Target, a probable Fe(2+)-trafficking protein from Polaromonas sp.: MARMVKCIKLGREAEGLDFPPYPGPLGKRLWEEVSKEAWADWMKQQTMLVNENRLNLADARARQYLARQMEKHFFGDGADAVQGYVPPSA

Starting antibody Fv: VH: QVQLVQSGAEVKKPGASVKVSCKASGYTFTDNEIHWVRQAPGQGLEWIGYIDTKSGKPYYNQKFKNRVTMTRDTSTSTAYMELSRLRSEDTAVYYCAREVYDEEEGVDIFDIWGQGTTLTVSS VL: DIQMTQSPSSLSASVGDRVTITCKASQSPEYAPFPTYNWYQQKPGKAPKLLIYAYSNLASGVPSRFSGSGSGTDFTLTISPVQAEDFATYYCQQDFPGLSTFGAGTKLELK

The site comprised the target's proline-rich loop at Leu17–Gly24 and nearby, largely helical surfaces bearing Lys28, Trp31, Met43 and Arg63. Binder residues are marked HC (heavy chain) or LC (light chain) and numbered sequentially along each chain; unmarked residues are the target's. All structures and binding effects were computed, not measured.

## Mutant 1

HC Lys57Trp and HC Tyr59Ile changed two CDR-H2 residues that rested against Trp31, the latter also against Phe19. The pair was predicted to raise binding and became the parent. HC Trp57 spanned Arg3 and Trp31, while HC Ile59 kept Phe19. The broad indole may have helped, but neither substitution was tested alone.

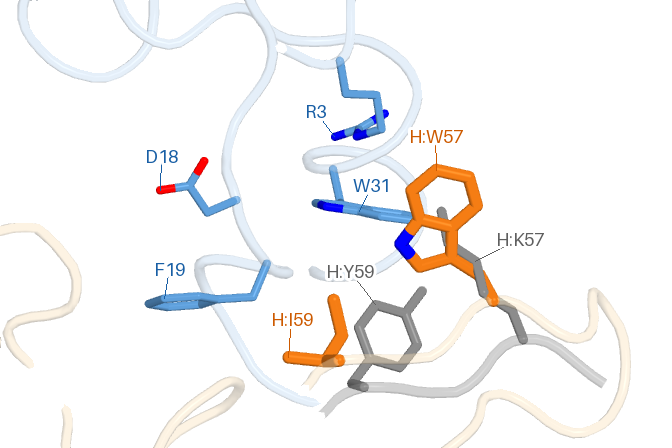
HC Lys57Trp and HC Tyr59Ile near Arg3, Phe19 and Trp31, with old side chains gray, new ones orange and target residues blue. In every panel, a dashed line is a polar contact in that particular model; only those that persist from model to model count as bonds in the text.

## Mutant 2

HC Trp57Arg replaced the ring lying on Arg3 and Trp31, and LC Pro33Phe replaced a CDR-L1 contact with Met43. This mutant presumably bound on par with the parent, which was retained. The phenylalanine reached Gln46, Val50 and Leu57. The arginine kept Trp31 but sat near the like-charged Arg3, possibly a small cost.

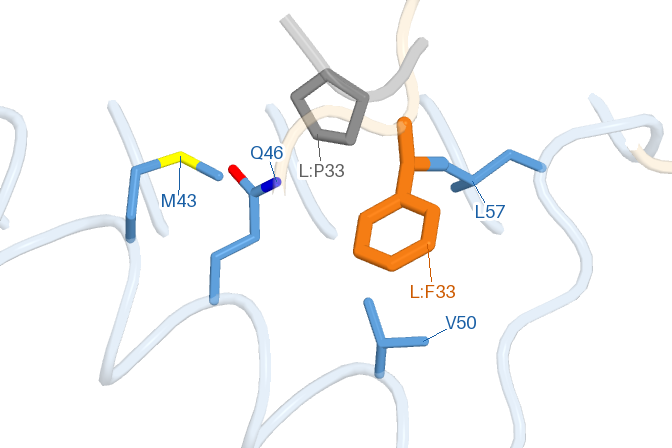
LC Pro33Phe near Met43, Gln46, Val50 and Leu57.

## Mutant 3

LC Pro33Phe, beside Met43, was then tried alone. Our model estimated no change in binding, and the parent stood. The ring kept Met43 and added Gln46, Val50, Leu57 and Leu66. HC Glu104 lost its backbone hydrogen bond to Gln64, perhaps offsetting the extra packing.

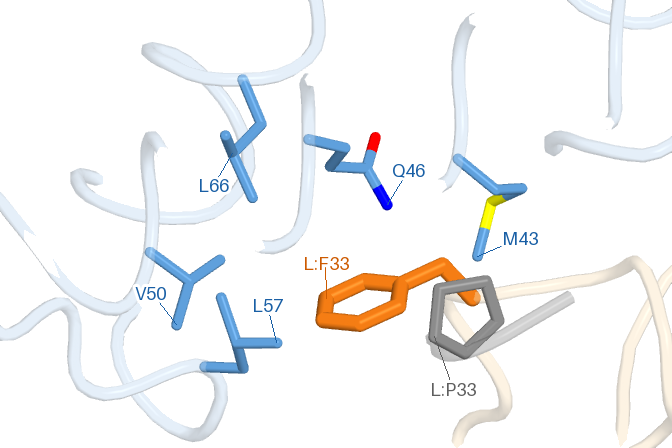
LC Pro33Phe among Met43, Gln46, Val50, Leu57 and Leu66.

## Mutant 4

HC Glu105Gln and HC Gly106Val in CDR-H3 accompanied LC Pro33Phe and LC Phe34Asn. The glutamate had salt-bridged Arg63, and the glycine had grazed Tyr22 and Pro23. The proline had touched Met43, and LC Phe34 had lain against Tyr22, Gln46, Leu57 and Leu66.

Scoring suggested better binding, and all four were carried forward. HC Gln105 hydrogen-bonded to Arg63, and HC Val106 nestled against Tyr22, Arg63 and Gln64. LC Phe33 met Met43 and Gln46, while LC Asn34 touched Arg63. Valine plausibly filled space that glycine left empty, though the gain belonged to the set.

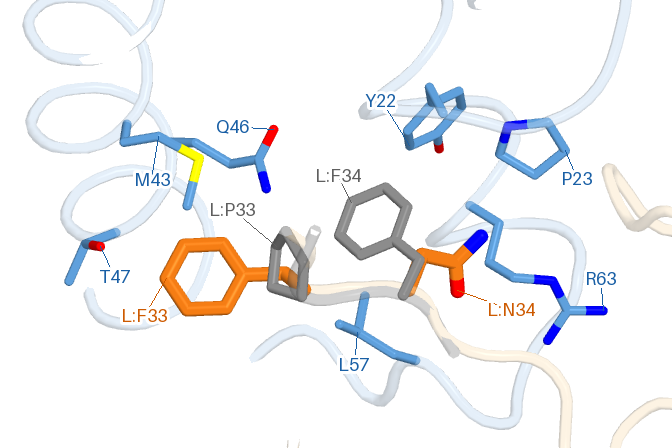
LC Pro33Phe and LC Phe34Asn near Tyr22, Met43, Gln46, Leu57 and Arg63.

## Mutant 5

HC Ser55Arg altered a CDR-H2 residue with no lasting target contact. It was predicted to leave binding intact and was not kept. The arginine formed a salt bridge with Glu32 but approached Lys28, so attraction and repulsion may have cancelled.

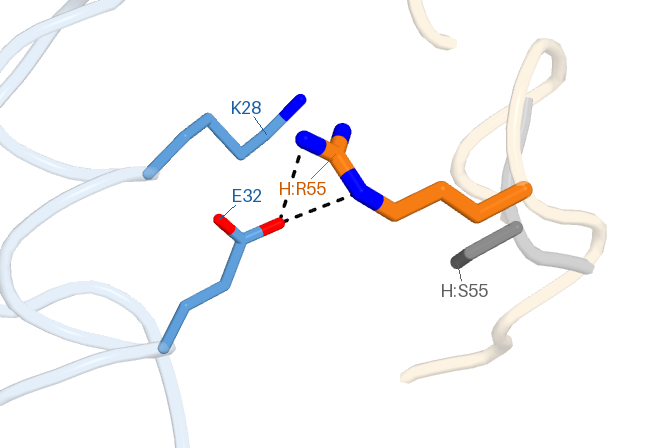
HC Ser55Arg near Lys28 and Glu32.

## Mutant 6

HC Val106Tyr enlarged the side chain touching Tyr22, Arg63 and Gln64. Predicted binding was level with the parent, so valine stayed. Tyrosine retained only Gln64 but hydrogen-bonded to it, perhaps compensating for the lost packing and for HC Glu104's lost bond to that residue.

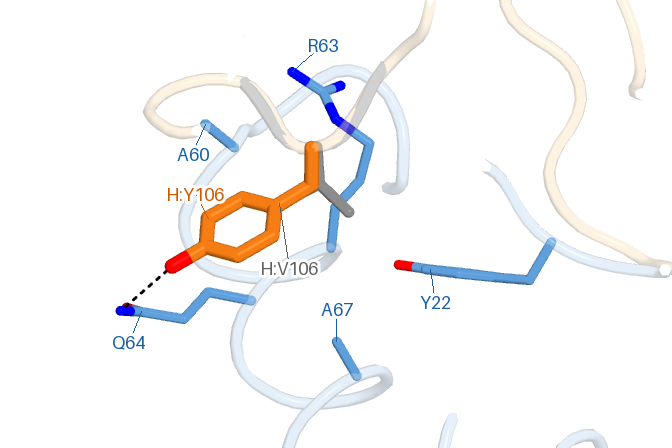
HC Val106Tyr near Tyr22, Arg63 and Gln64.

## Mutant 7

HC Gln105Leu replaced a residue that hydrogen-bonded to Arg63 through both backbone and side chain. Our model estimated that binding did not change, and glutamine was kept. Only the backbone bond survived, suggesting that the side-chain bond was dispensable.

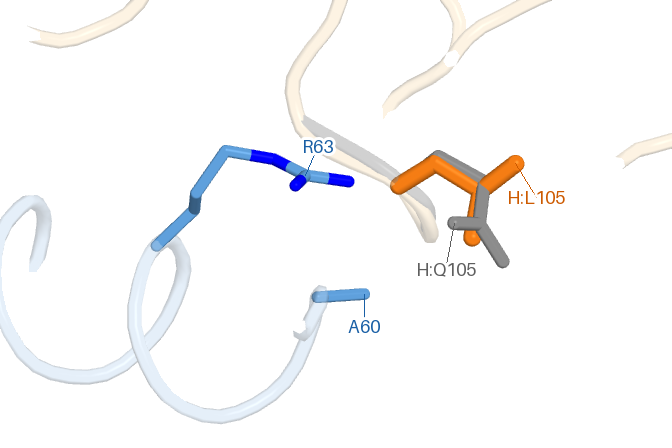
HC Gln105Leu beside Ala60 and Arg63.

## Mutant 8

HC Val106Glu was paired with LC Gly98Tyr in CDR-L3. The valine had contacted Tyr22, Arg63 and Gln64, while the glycine had only brushed Phe19. Scoring suggested poorer binding, and both were dropped. The glutamate hydrogen-bonded to Tyr22 and touched Gln64. The tyrosine met Phe19, as LC Phe96 lost Phe19 and LC Pro97 lost Pro20. Either partial burial of a charge or disturbed loop packing could have been responsible.

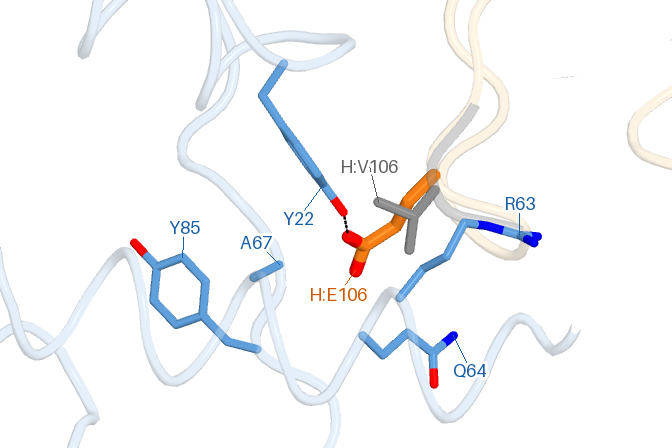
HC Val106Glu near Tyr22, Arg63 and Gln64.

## Mutant 9

HC Val106Met changed only the valine lying against Tyr22, Arg63 and Gln64. The mutant was predicted to be an inferior binder and was discarded. Like tyrosine, methionine kept only Gln64, and HC Glu104 lost its backbone bond. Unlike tyrosine, it supplied no replacement hydrogen bond, which may explain the difference.

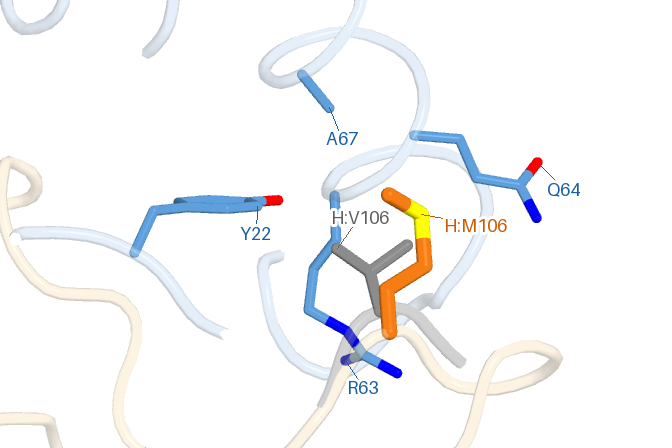
HC Val106Met near Tyr22, Arg63, Gln64 and Ala67.

## Mutant 10

HC Lys54Asp, HC Trp57Ile, HC Glu99Asp and LC Tyr31Glu came together. HC Trp57 had touched Arg3 and Trp31, and LC Tyr31 had touched Phe19 and made a backbone hydrogen bond to Trp39. The other two lacked stable contacts.

The set was expected to leave binding intact and was not adopted. HC Ile57 kept Trp31, LC Glu31 only grazed Met43, and neither aspartate engaged the target. New contacts from HC Tyr101 to Tyr85 and Pro87 may have balanced the losses.

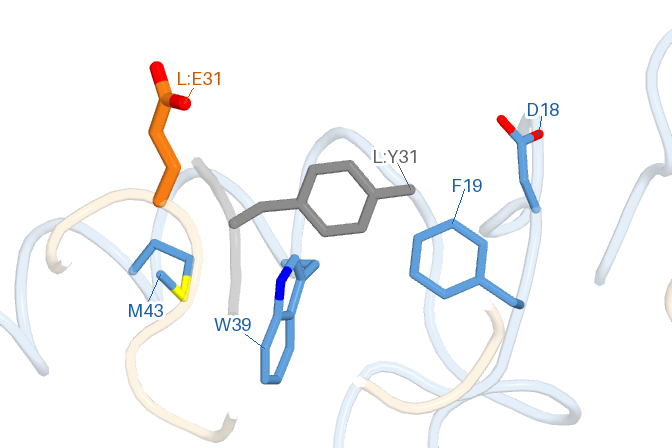
LC Tyr31Glu near Asp18, Phe19, Trp39 and Met43.

## Mutant 11

HC Trp57Lys, HC Ile59Tyr, LC Phe33Pro and LC Asn34Phe restored four starting residues. In the parent, the HC pair touched Arg3, Trp31 and Phe19, and the LC pair Met43, Gln46 and Arg63.

Our model estimated diminished binding, so the parent stood. HC Lys57 left Trp31 and scarcely reached Glu32, although the other three all packed against the target. The lost indole may have mattered, but no single cause was isolated.

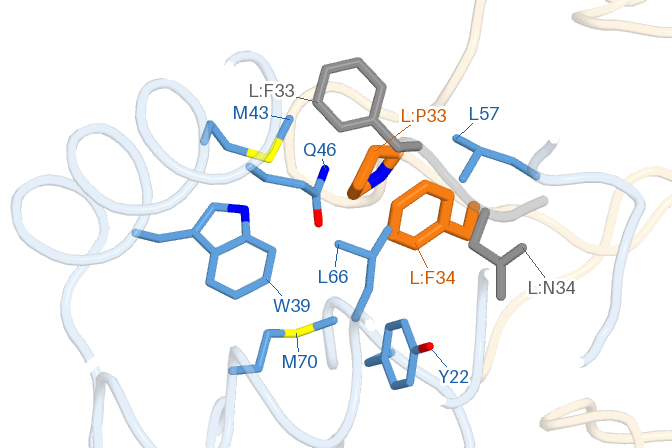
LC Phe33Pro and LC Asn34Phe near Tyr22, Met43, Gln46, Leu57 and Leu66.

## Mutant 12

HC Trp57Ile alone removed the ring spanning Arg3 and Trp31. Scoring suggested unchanged binding, and tryptophan stayed. The isoleucine hardly met Trp31, but HC Ile59 picked up that contact, possibly covering the loss.

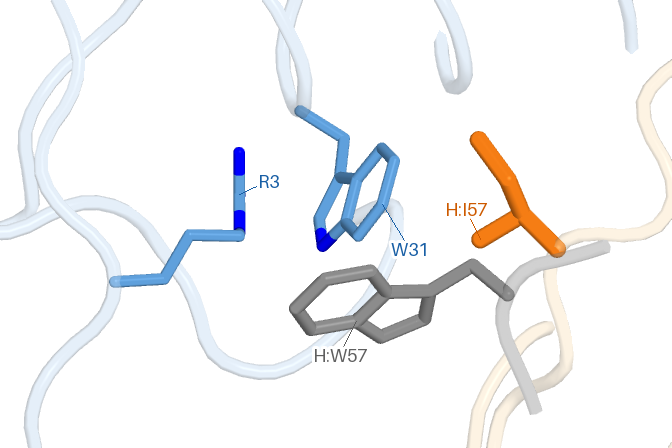
HC Trp57Ile beside Arg3 and Trp31.

## Mutant 13

LC Asn34Glu put an acid where asparagine had touched Arg63. The mutant presumably bound as well as the parent and was not kept. The glutamate lay against Leu57 and formed no salt bridge with Arg63, which may be why the charge added nothing.

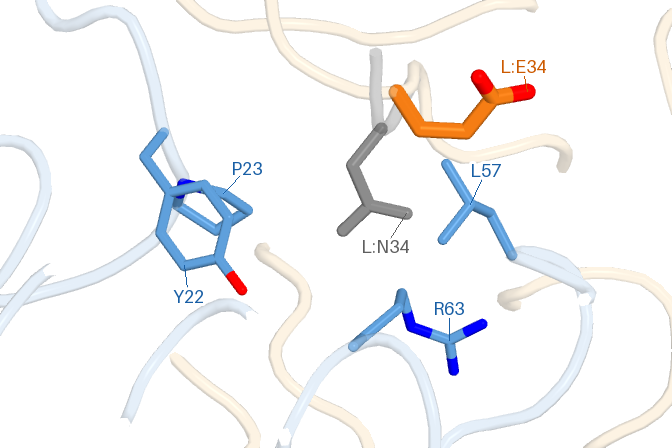
LC Asn34Glu near Tyr22, Pro23, Leu57 and Arg63.

## Mutant 14

HC Trp57Arg, this time alone, replaced the contact with Arg3 and Trp31. It was predicted to raise binding slightly and became the parent. The arginine lay on Trp31, now joined by HC Ile59, and salt-bridged Glu32. In mutant 2 it had sat near Arg3 instead, so its small benefit probably depended on which charge it faced.

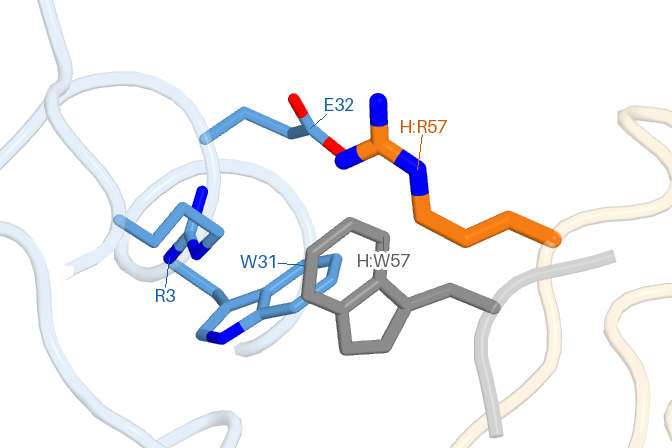
HC Trp57Arg near Arg3, Trp31 and Glu32.

## Mutant 15

HC Ile59Tyr replaced a residue now touching Phe19, Pro20 and Trp31. Our model estimated no change in binding, and isoleucine was retained. Tyrosine kept all three contacts and hydrogen-bonded to Trp31, but HC Arg57 lost its salt bridge, perhaps an even trade.

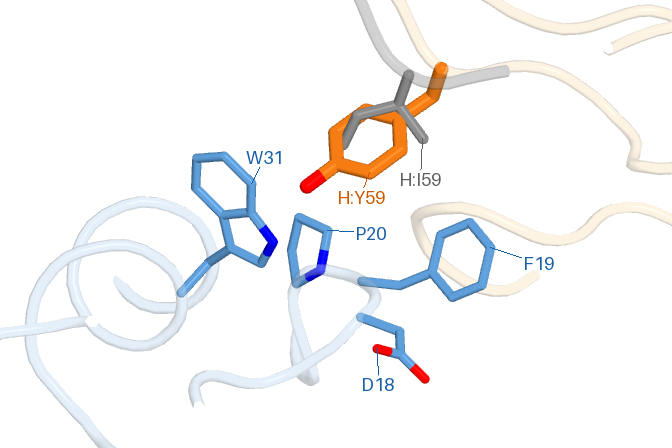
HC Ile59Tyr near Asp18, Phe19, Pro20 and Trp31.

## Final design

Mutant 14 was the best overall: VH: QVQLVQSGAEVKKPGASVKVSCKASGYTFTDNEIHWVRQAPGQGLEWIGYIDTKSGRPIYNQKFKNRVTMTRDTSTSTAYMELSRLRSEDTAVYYCAREVYDEEQVVDIFDIWGQGTTLTVSS VL: DIQMTQSPSSLSASVGDRVTITCKASQSPEYAFNPTYNWYQQKPGKAPKLLIYAYSNLASGVPSRFSGSGSGTDFTLTISPVQAEDFATYYCQQDFPGLSTFGAGTKLELK

It carried HC Lys57Arg, HC Tyr59Ile, HC Glu105Gln, HC Gly106Val, LC Pro33Phe and LC Phe34Asn. Its predicted binding was far better than the starting design's, and its interface was modelled with confidence.

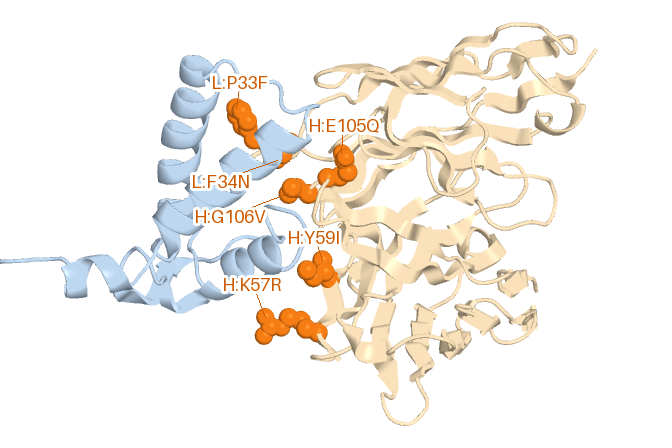
The final complex, with the target pale blue, the binder pale orange and substituted side chains as orange spheres.

## What the predictions favored

The predictions favored rings against the proline-rich loop, supplied by HC Tyr101, LC Phe96 and LC Pro97, and acids facing Lys28, supplied by HC Glu33 and HC Asp52. None of these positions was varied.

Around Trp31, the preferred arrangement was an arginine at HC 57 that also reached Glu32, with isoleucine or tyrosine at HC 59. Arg63 and Gln64 were held by backbone hydrogen bonds from HC 105 and HC 104, beside a compact valine at HC 106, where tyrosine did about as well. LC Phe33 covered the hydrophobic patch at Met43, Val50 and Leu57, next to a polar LC 34, though it gave no gain alone.

The predictions argued against methionine at HC 106, against HC Glu106 combined with LC Tyr98, and against reverting HC 57, HC 59, LC 33 and LC 34 together. Charges that sat near a like charge or found no partner brought no predicted benefit.